# Side-chain swaps in a nanobody against a bacterial PTS EIIB domain

A proline, set where a loop runs into a strand, lay in the middle of the site, with aspartates on one side and a charged helix on the other. It belonged to the target, a bacterial PTS EIIB type-2 domain-containing protein, against which a nanobody (VHH) was varied step by step. Every structure, gain, loss and neutral result described here was computed rather than measured.

Target sequence: MKKVNILVACGSGVATSTVAADEVKALCKENDIHFSLSKCSMVELPTQSQNADIVLTTNNFKGDLDVPVMSIMGFVTGINEAKLKKTLLEKLQEIQNA

Starting nanobody: QVQLVESGGGLVQPGGSLRLSCAASGFKFRASEMIWVRQAPGKGPEWIAYIFLKKGEFRDDSTKGRFTISRDNAKNTLYLQMTSLKPEDTALYYCARSLYVGEEYEYRGPGTQVTVSS

Co-folded model of the target and the binder:
Amino acid sequence: MKKVNILVACGSGVATSTVAADEVKALCKENDIHFSLSKCSMVELPTQSQNADIVLTTNNFKGDLDVPVMSIMGFVTGINEAKLKKTLLEKLQEIQNA
Amino acid sequence: QVQLVESGGGLVQPGGSLRLSCAASGFKFRASEMIWVRQAPGKGPEWIAYIFLKKGEFRDDSTKGRFTISRDNAKNTLYLQMTSLKPEDTALYYCARSLYVGEEYEYRGPGTQVTVSS
């Protein structure tokens, strides 16, 4: 089973990246996703994304990367969190089964 | 610059089939989640389906069994295969790049018209 290399990028470098990362870890553990998770700043993102299967951001990142990127700001704001969890899980499962 | 150009629409009888294409350029298509949206006369835009890597997901069951979403990353092209078309499917169909947050999207094309009428 493929290990999913997850990179969480924080736009502000605040405790919000920790909250978001913890929600992602919990989602993975609850659903038996085999994963690794790293964090980085937006400045580091172009370099660090080269080793990731997916980038999750805590801001409105609009850049263009060679790997999929998705906002997880809903874990911080609480807005549409259930839909965010469902959508993220579907993507993680597809990556794991690729 | 980002460009999306839809094609393949037209006039078709109920029960007919159409294959829509969306040619993409100016962004990393392979790494992008793509979405089909339609807008029927007098209605707001309605997302139909999205595709992440290879697997498509549909918003509701009314299209799930009749439509297939797919992509060809070598050609930077998104497809929507429509079968068993109904008058209710009459709409302007356009593709977009899904944004990072939920059902939001950006960089739509001008769309291709699908008209289902006898």

Residues are numbered sequentially along each chain, not by an antibody scheme. In the starting model, binder F52 in CDR2 rested against that proline, P68, and against K91 and I95 of the target helix. The backbone of binder residues 53–55 hydrogen-bonded to target E94, and binder E33 formed a salt bridge with target K91. Binder K28 and R97 paired with the target's D66 and D64, respectively, while binder Y100 in CDR3 lay along the target strand from V69 to S71.

## Step 1. E33→Y/Y100→L

The double swap E33→Y/Y100→L, in CDR1 and CDR3, ranked far worse than the starting design and was dropped. The variant could not be placed reliably on the target. Tyrosine lacks the charge that had paired with target K91, and leucine lacks the ring that had covered target V69, M70 and S71. Either loss could have been responsible.

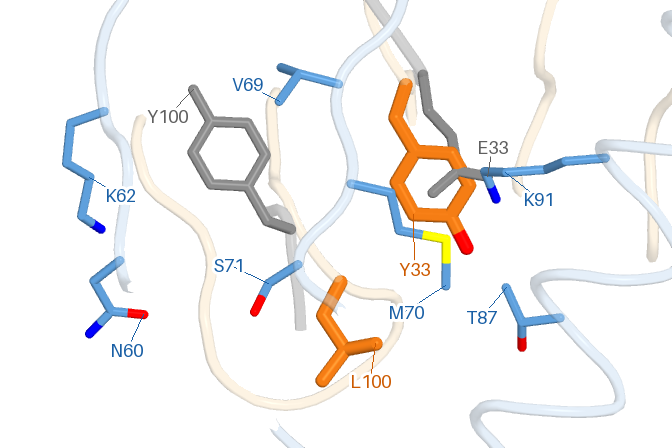
E33→Y/Y100→L laid onto the earlier pose, with old side chains in gray, new ones in orange and target residues, including V69, M70, S71 and K91, in blue. Each close-up shows one of several predicted models, with close polar atoms joined by dashes; some don't hold up in repeat predictions, and the text doesn't count them.

## Step 2. Y50→D

Y50→D, in CDR2, gave a better predicted binder and became the best design so far. The tyrosine had hydrogen-bonded to target E90, whereas the aspartate made no lasting contact with the target. That bond was evidently dispensable, but the contacts did not explain the gain.

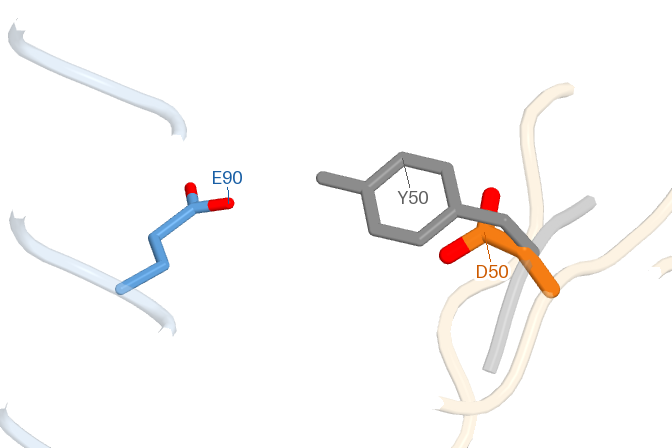
Y50→D beside target E90.

## Step 3. F27→L/F52→L

With F27→L/F52→L, the design was predicted to bind far more weakly, and neither swap was kept. F27 in CDR1 had only grazed target D64, while F52 in CDR2 had nestled among target P68, K91, E94 and I95. No dependable binding geometry emerged with the leucines, which are hydrophobic but lack a flat aromatic face. The step could not separate the effects of the two swaps.

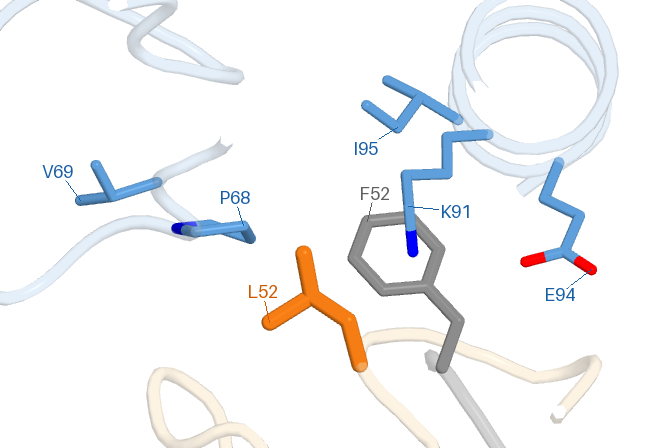
F52→L among target P68, V69, K91, E94 and I95.

## Step 4. F52→D

F52→D alone ranked far worse than the best design so far and was discarded. The model no longer settled on a complex. A short, charged side chain probably could not replace a ring lying against target P68 and I95, and it would also have brought negative charge close to target E94.

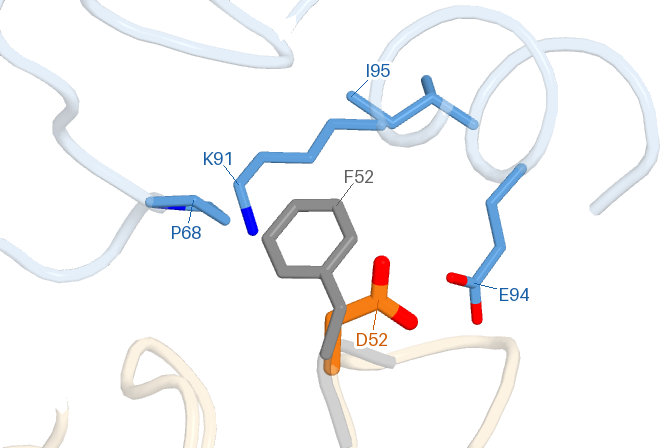
F52→D laid onto the earlier pose, with target P68, K91, E94 and I95.

## Step 5. V101→I

The CDR3 swap V101→I ranked about the same and was not carried forward. Valine had brushed target N60 and S71. The slightly larger isoleucine sat more fully against N60, and neighboring binder Y100 gained a main-chain hydrogen bond with target S71, but these additions brought no clear benefit.

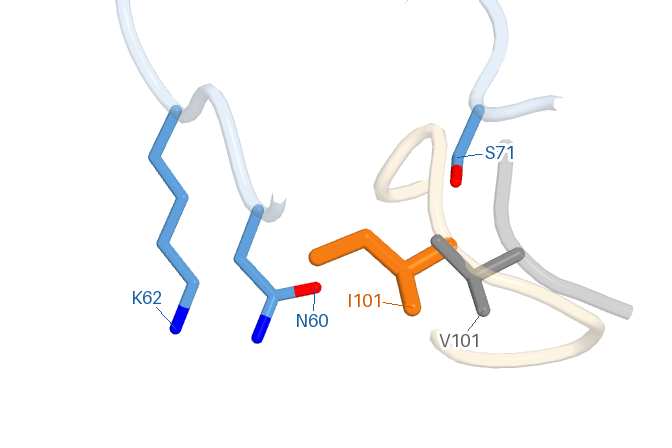
V101→I near target N60, K62 and S71.

## Step 6. F27→N

F27→N, in CDR1, made a far poorer predicted binder, so the phenylalanine stayed. Although F27 had hardly reached target D64, its replacement left the nanobody without a reliable placement. So marginal a contact could not account for the result. The ring may instead have supported the shape of CDR1, which could also have mattered in step 3.

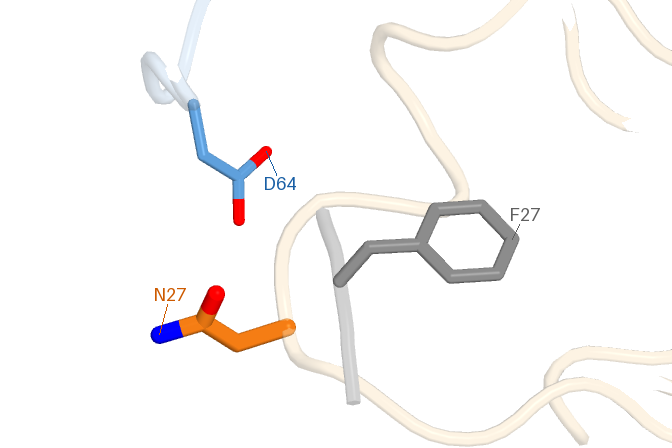
F27→N laid onto the earlier pose, near target D64.

## Step 7. S32→H/L99→R

The pair S32→H/L99→R was predicted to bind more tightly and joined D50 in the best design so far. Neither original residue had engaged the target consistently. H32 in CDR1 now hydrogen-bonded to target D64, and R99 in CDR3 just reached target N60 and F61.

Other CDR3 contacts changed too. Binder Y100 bonded to the backbone of target F61, and binder V101 paired its backbone with that of target V69 while leaning on target K91. The losses included the salt bridge from binder R97 to target D64. A better seating of CDR3 may have explained the gain, but neither swap could be credited alone.

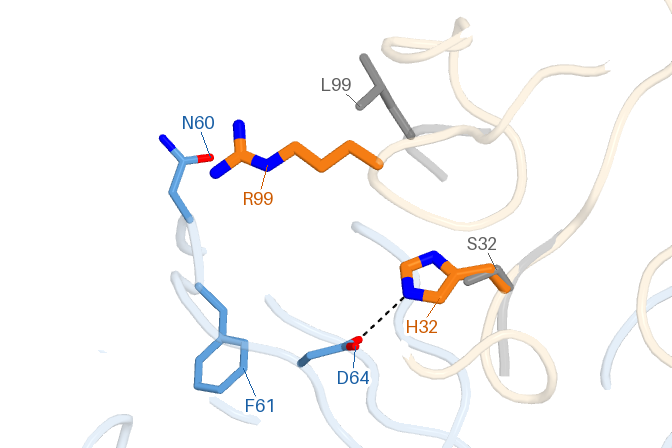
S32→H/L99→R with target N60, F61 and D64.

## Step 8. S98→A/Y100→N

S98→A/Y100→N, both in CDR3, left predicted binding essentially unchanged and was not adopted. Position 98 made no persistent target contact as either residue. Asparagine at 100 stayed against target V69 but gave up the tyrosine's contact with target T57 and its bond to the F61 backbone. Binder V101 gained contact with target M70, which may have offset those losses.

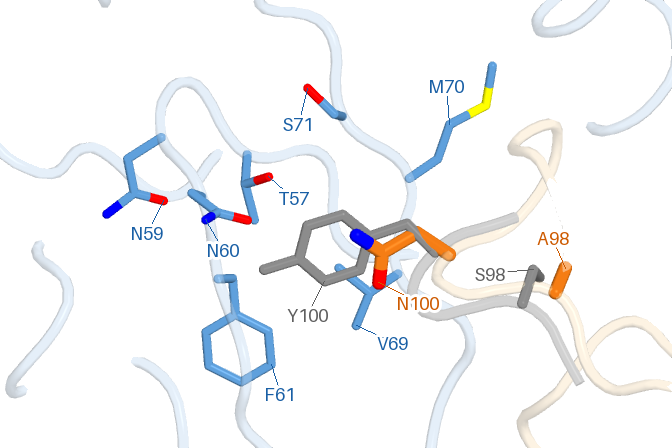
S98→A/Y100→N with target residues including T57, F61, V69 and M70.

## Step 9. F58→Y

F58→Y, in CDR2, ranked about level with the best design so far, which kept its phenylalanine. Neither ring was in steady contact with the target, so the added hydroxyl presumably had no partner there.

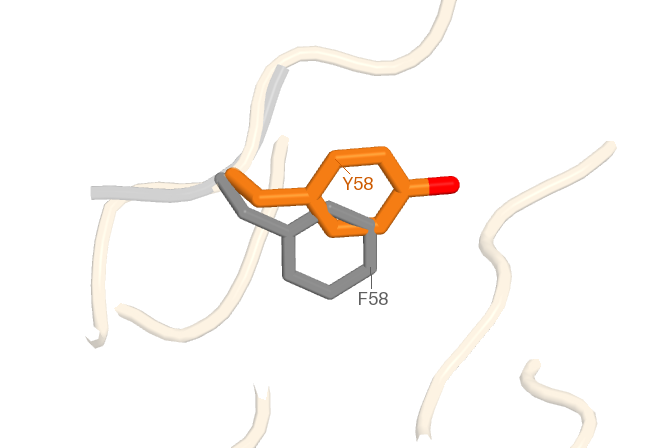
F58→Y, with no target residue near enough to be drawn.

## Step 10. V101→L/Y105→P

After the CDR3 swaps V101→L/Y105→P, the design ranked better, and both were retained. Leucine preserved the main-chain bond to target V69 and the contact with K91, and its longer side chain also reached target P68 and M70. Binder A31 lost contact with target D66. Fuller coverage of the nonpolar patch was a plausible source of the gain. Position 105 held no steady contact before or after, although proline could have helped by stiffening the loop.

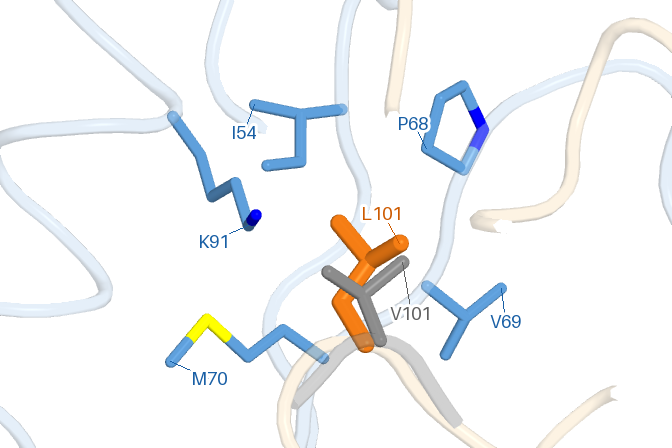
V101→L among target I54, P68, V69, M70 and K91.

## Step 11. G102→R

G102→R, in CDR3, was predicted to bind far worse and was rejected. Glycine had lightly touched target T87, whereas arginine placed a positive charge near target K91. Next door, binder L101 lost both its contact with target P68 and its backbone bond to V69. Repulsion and added bulk probably unseated the loop, and new contacts elsewhere, including some in CDR1, did not compensate.

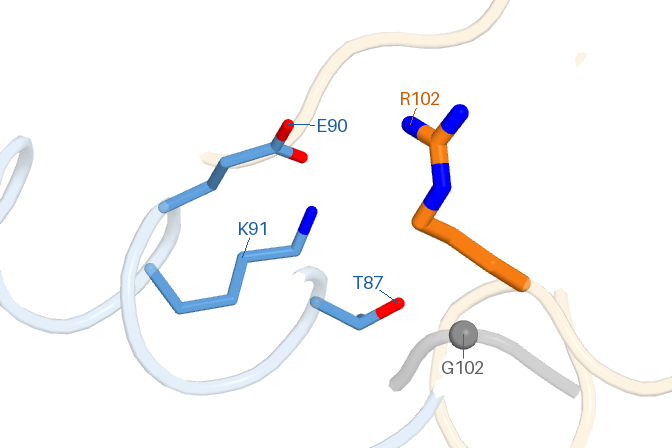
G102→R beside target T87, E90 and K91.

## Step 12. Y100→H

Y100→H produced a better predicted binder and was carried forward. Tyrosine had bonded to the backbone of target F61 and rested on V69. Histidine kept the V69 contact, fitted against target F61 and K62, and bonded to the backbone of G63. Binder R97 regained its salt bridge with target D64, and binder R99 bonded to the backbone of target K62 despite their like charges. The smaller polar ring seemed to let CDR3 settle more closely against the target loop.

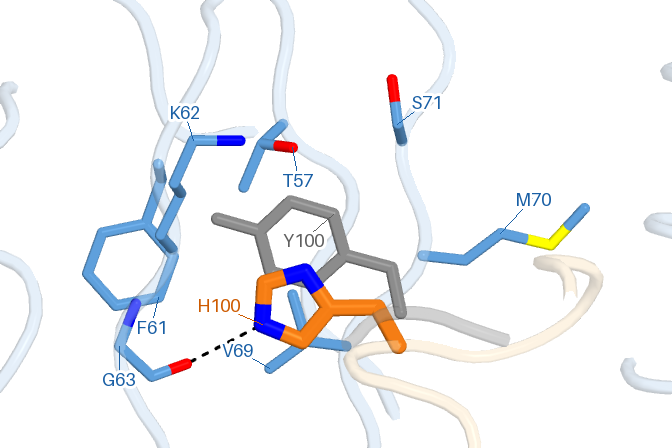
Y100→H with target residues including F61, K62, G63 and V69.

## Step 13. R97→Y

The CDR3 swap R97→Y ranked worse and was set aside. It removed the salt bridge with target D64, and tyrosine found no stable contact in its place. Binder L101 also lost its packing against target V69, although binder K28 gained a salt bridge with target D66. The result suggested that a positive charge facing D64 was useful in this arrangement.

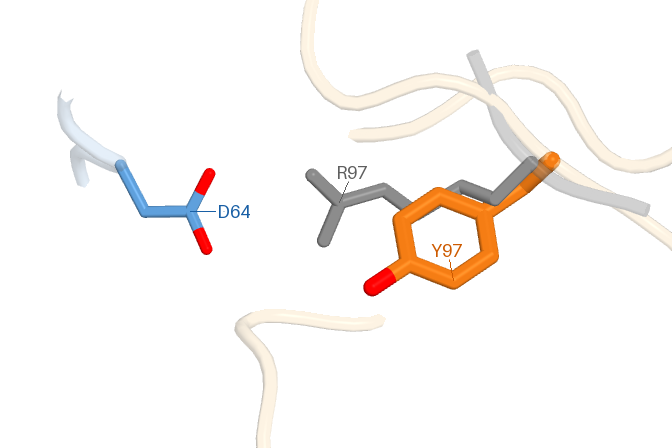
R97→Y opposite target D64.

## Step 14. H100→M/G102→Y

H100→M/G102→Y was predicted to bind far more weakly and was not kept. The nanobody shifted on the target: methionine lay against target M70 and K91, away from the F61–G63 stretch that histidine had held, and tyrosine merely skimmed target K83. Binder R97 and R99 lost their bonds to target D64 and K62. Either the loss of a polar ring or the bulk replacing glycine could have driven the shift.

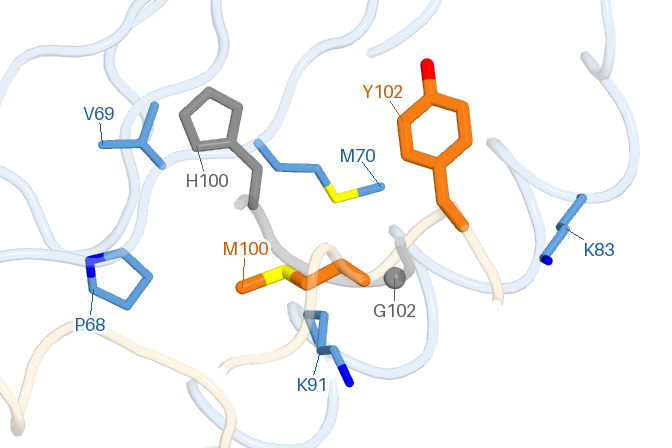
H100→M/G102→Y, with the old binder laid onto the new pose, near target P68, V69, M70, K83 and K91.

## Step 15. H100→L

With H100→L, the design ranked far worse, and histidine remained. Leucine kept only the contact with target V69, losing those with F61, K62 and G63. The links from binder R97 to target D64 and from binder R99 to target K62 went as well. A purely nonpolar side chain cannot hydrogen-bond to exposed backbone, which probably loosened this part of CDR3.

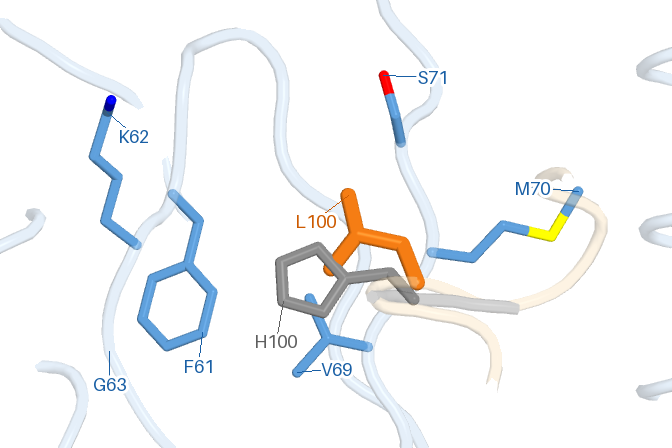
H100→L with target residues including F61, K62, G63 and V69.

## Step 16. F52→M

F52→M, in CDR2, yielded a far poorer predicted binder and was dropped. Methionine touched the same target residues as phenylalanine, namely P68, K91, E94 and I95. However, binder K54 and K55 lost their backbone hydrogen bonds to target E94. The rigid ring may have positioned CDR2 for those bonds in a way that a flexible chain could not, a reading consistent with the leucine and aspartate variants.

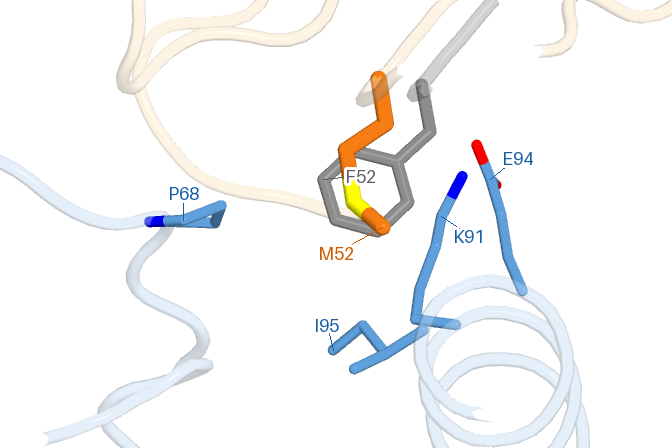
F52→M among target P68, K91, E94 and I95.

## Step 17. H100→N

H100→N was predicted to bind worse than the best design so far and was not retained. Like leucine, asparagine contacted only target V69, and the bonds from binder R97 and R99 to target D64 and K62 disappeared. Polarity alone therefore seemed insufficient without histidine's reach and shape. Binder R99 found a new hydrogen bond to target N60, perhaps one reason the decline was smaller than with leucine.

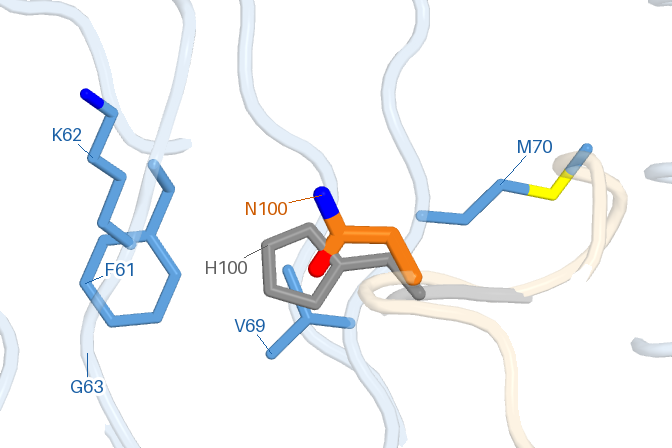
H100→N near target F61, K62, G63, V69 and M70.

## Step 18. L101→E

L101→E, in CDR3, ranked far worse and was discarded. Leucine had lain against target P68, V69, M70 and K91 with its backbone bonded to V69, whereas glutamate made only glancing contact with target S71. Binder R97 and R99 again lost their bonds to the target loop. The largely nonpolar patch probably disfavored a carboxylate, even with target K91 nearby.

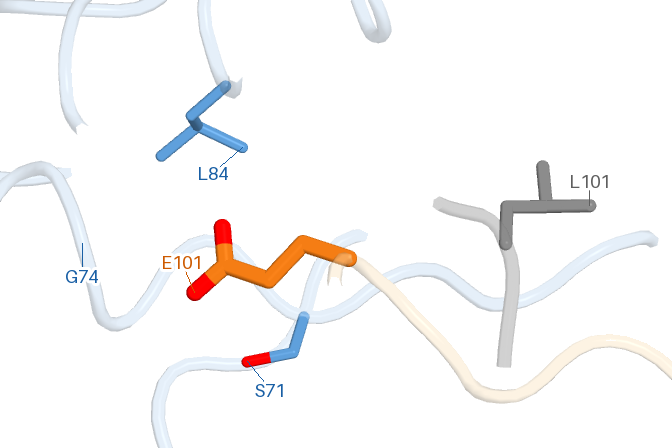
L101→E, with the old binder laid onto the new pose, near target S71, G74 and L84.

## Step 19. L101→W

The swap L101→W was predicted to bind far more weakly, so leucine stayed. Tryptophan rested on target S71 and reproduced none of leucine's contacts, while binder R97 and R99 lost their bonds to target D64 and K62. Although hydrophobic, the indole was probably too large for the space that leucine had filled.

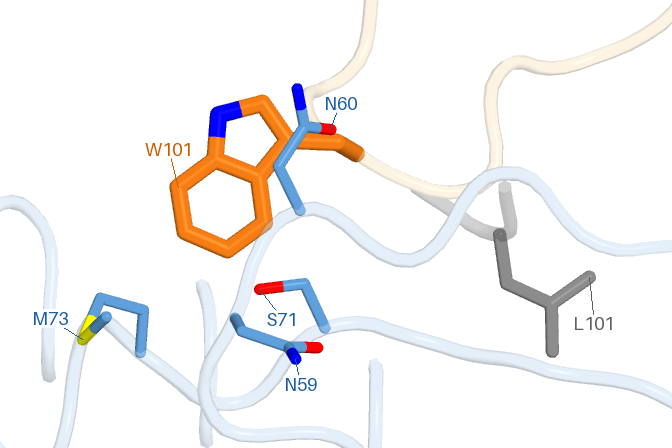
L101→W, with the old binder laid onto the new pose, near target N59, N60, S71 and M73.

## The resulting design

The best design overall came from step 12 and ranked far better than the start. It carried S32→H/Y50→D/L99→R/Y100→H/V101→L/Y105→P.

Final nanobody: QVQLVESGGGLVQPGGSLRLSCAASGFKFRAHEMIWVRQAPGKGPEWIADIFLKKGEFRDDSTKGRFTISRDNAKNTLYLQMTSLKPEDTALYYCARSRHLGEEPEYRGPGTQVTVSS

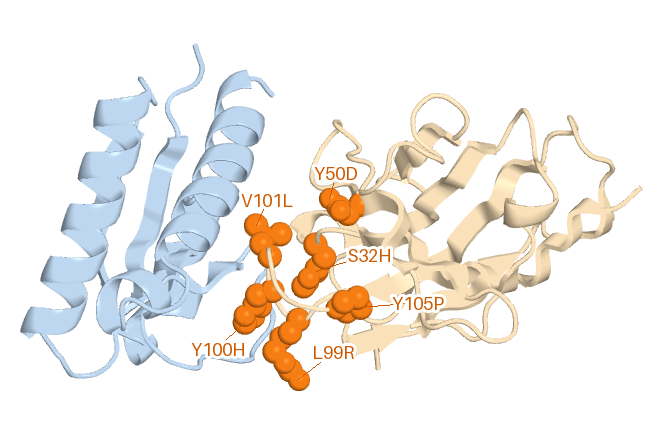
The final complex, with the target in pale blue, the binder in pale orange and the side chains that differ from the start as orange spheres.

## What the target wanted from a binder

At the target helix, the predictions favored phenylalanine at binder position 52, set against target P68, K91, E94 and I95, with the following CDR2 backbone bonded to E94. Binder E33 kept its salt bridge with target K91, although it was never changed alone.

Along the target's loop and strand, they favored a close-fitting CDR3. Leucine at 101 covered target P68 and M70 and paired its backbone with V69, histidine at 100 reached the backbone of target G63, and arginine at 97 faced target D64. Binder R99 added a bond to the backbone of target K62, but its own contribution was not isolated.

The predictions also favored keeping binder F27 and G102, despite their minimal contact with the target. They disfavored the non-aromatic replacements tried at 52, leucine or asparagine in place of histidine at 100, an acidic or very large side chain at 101, and a bulky positive residue at 102 beside target K91.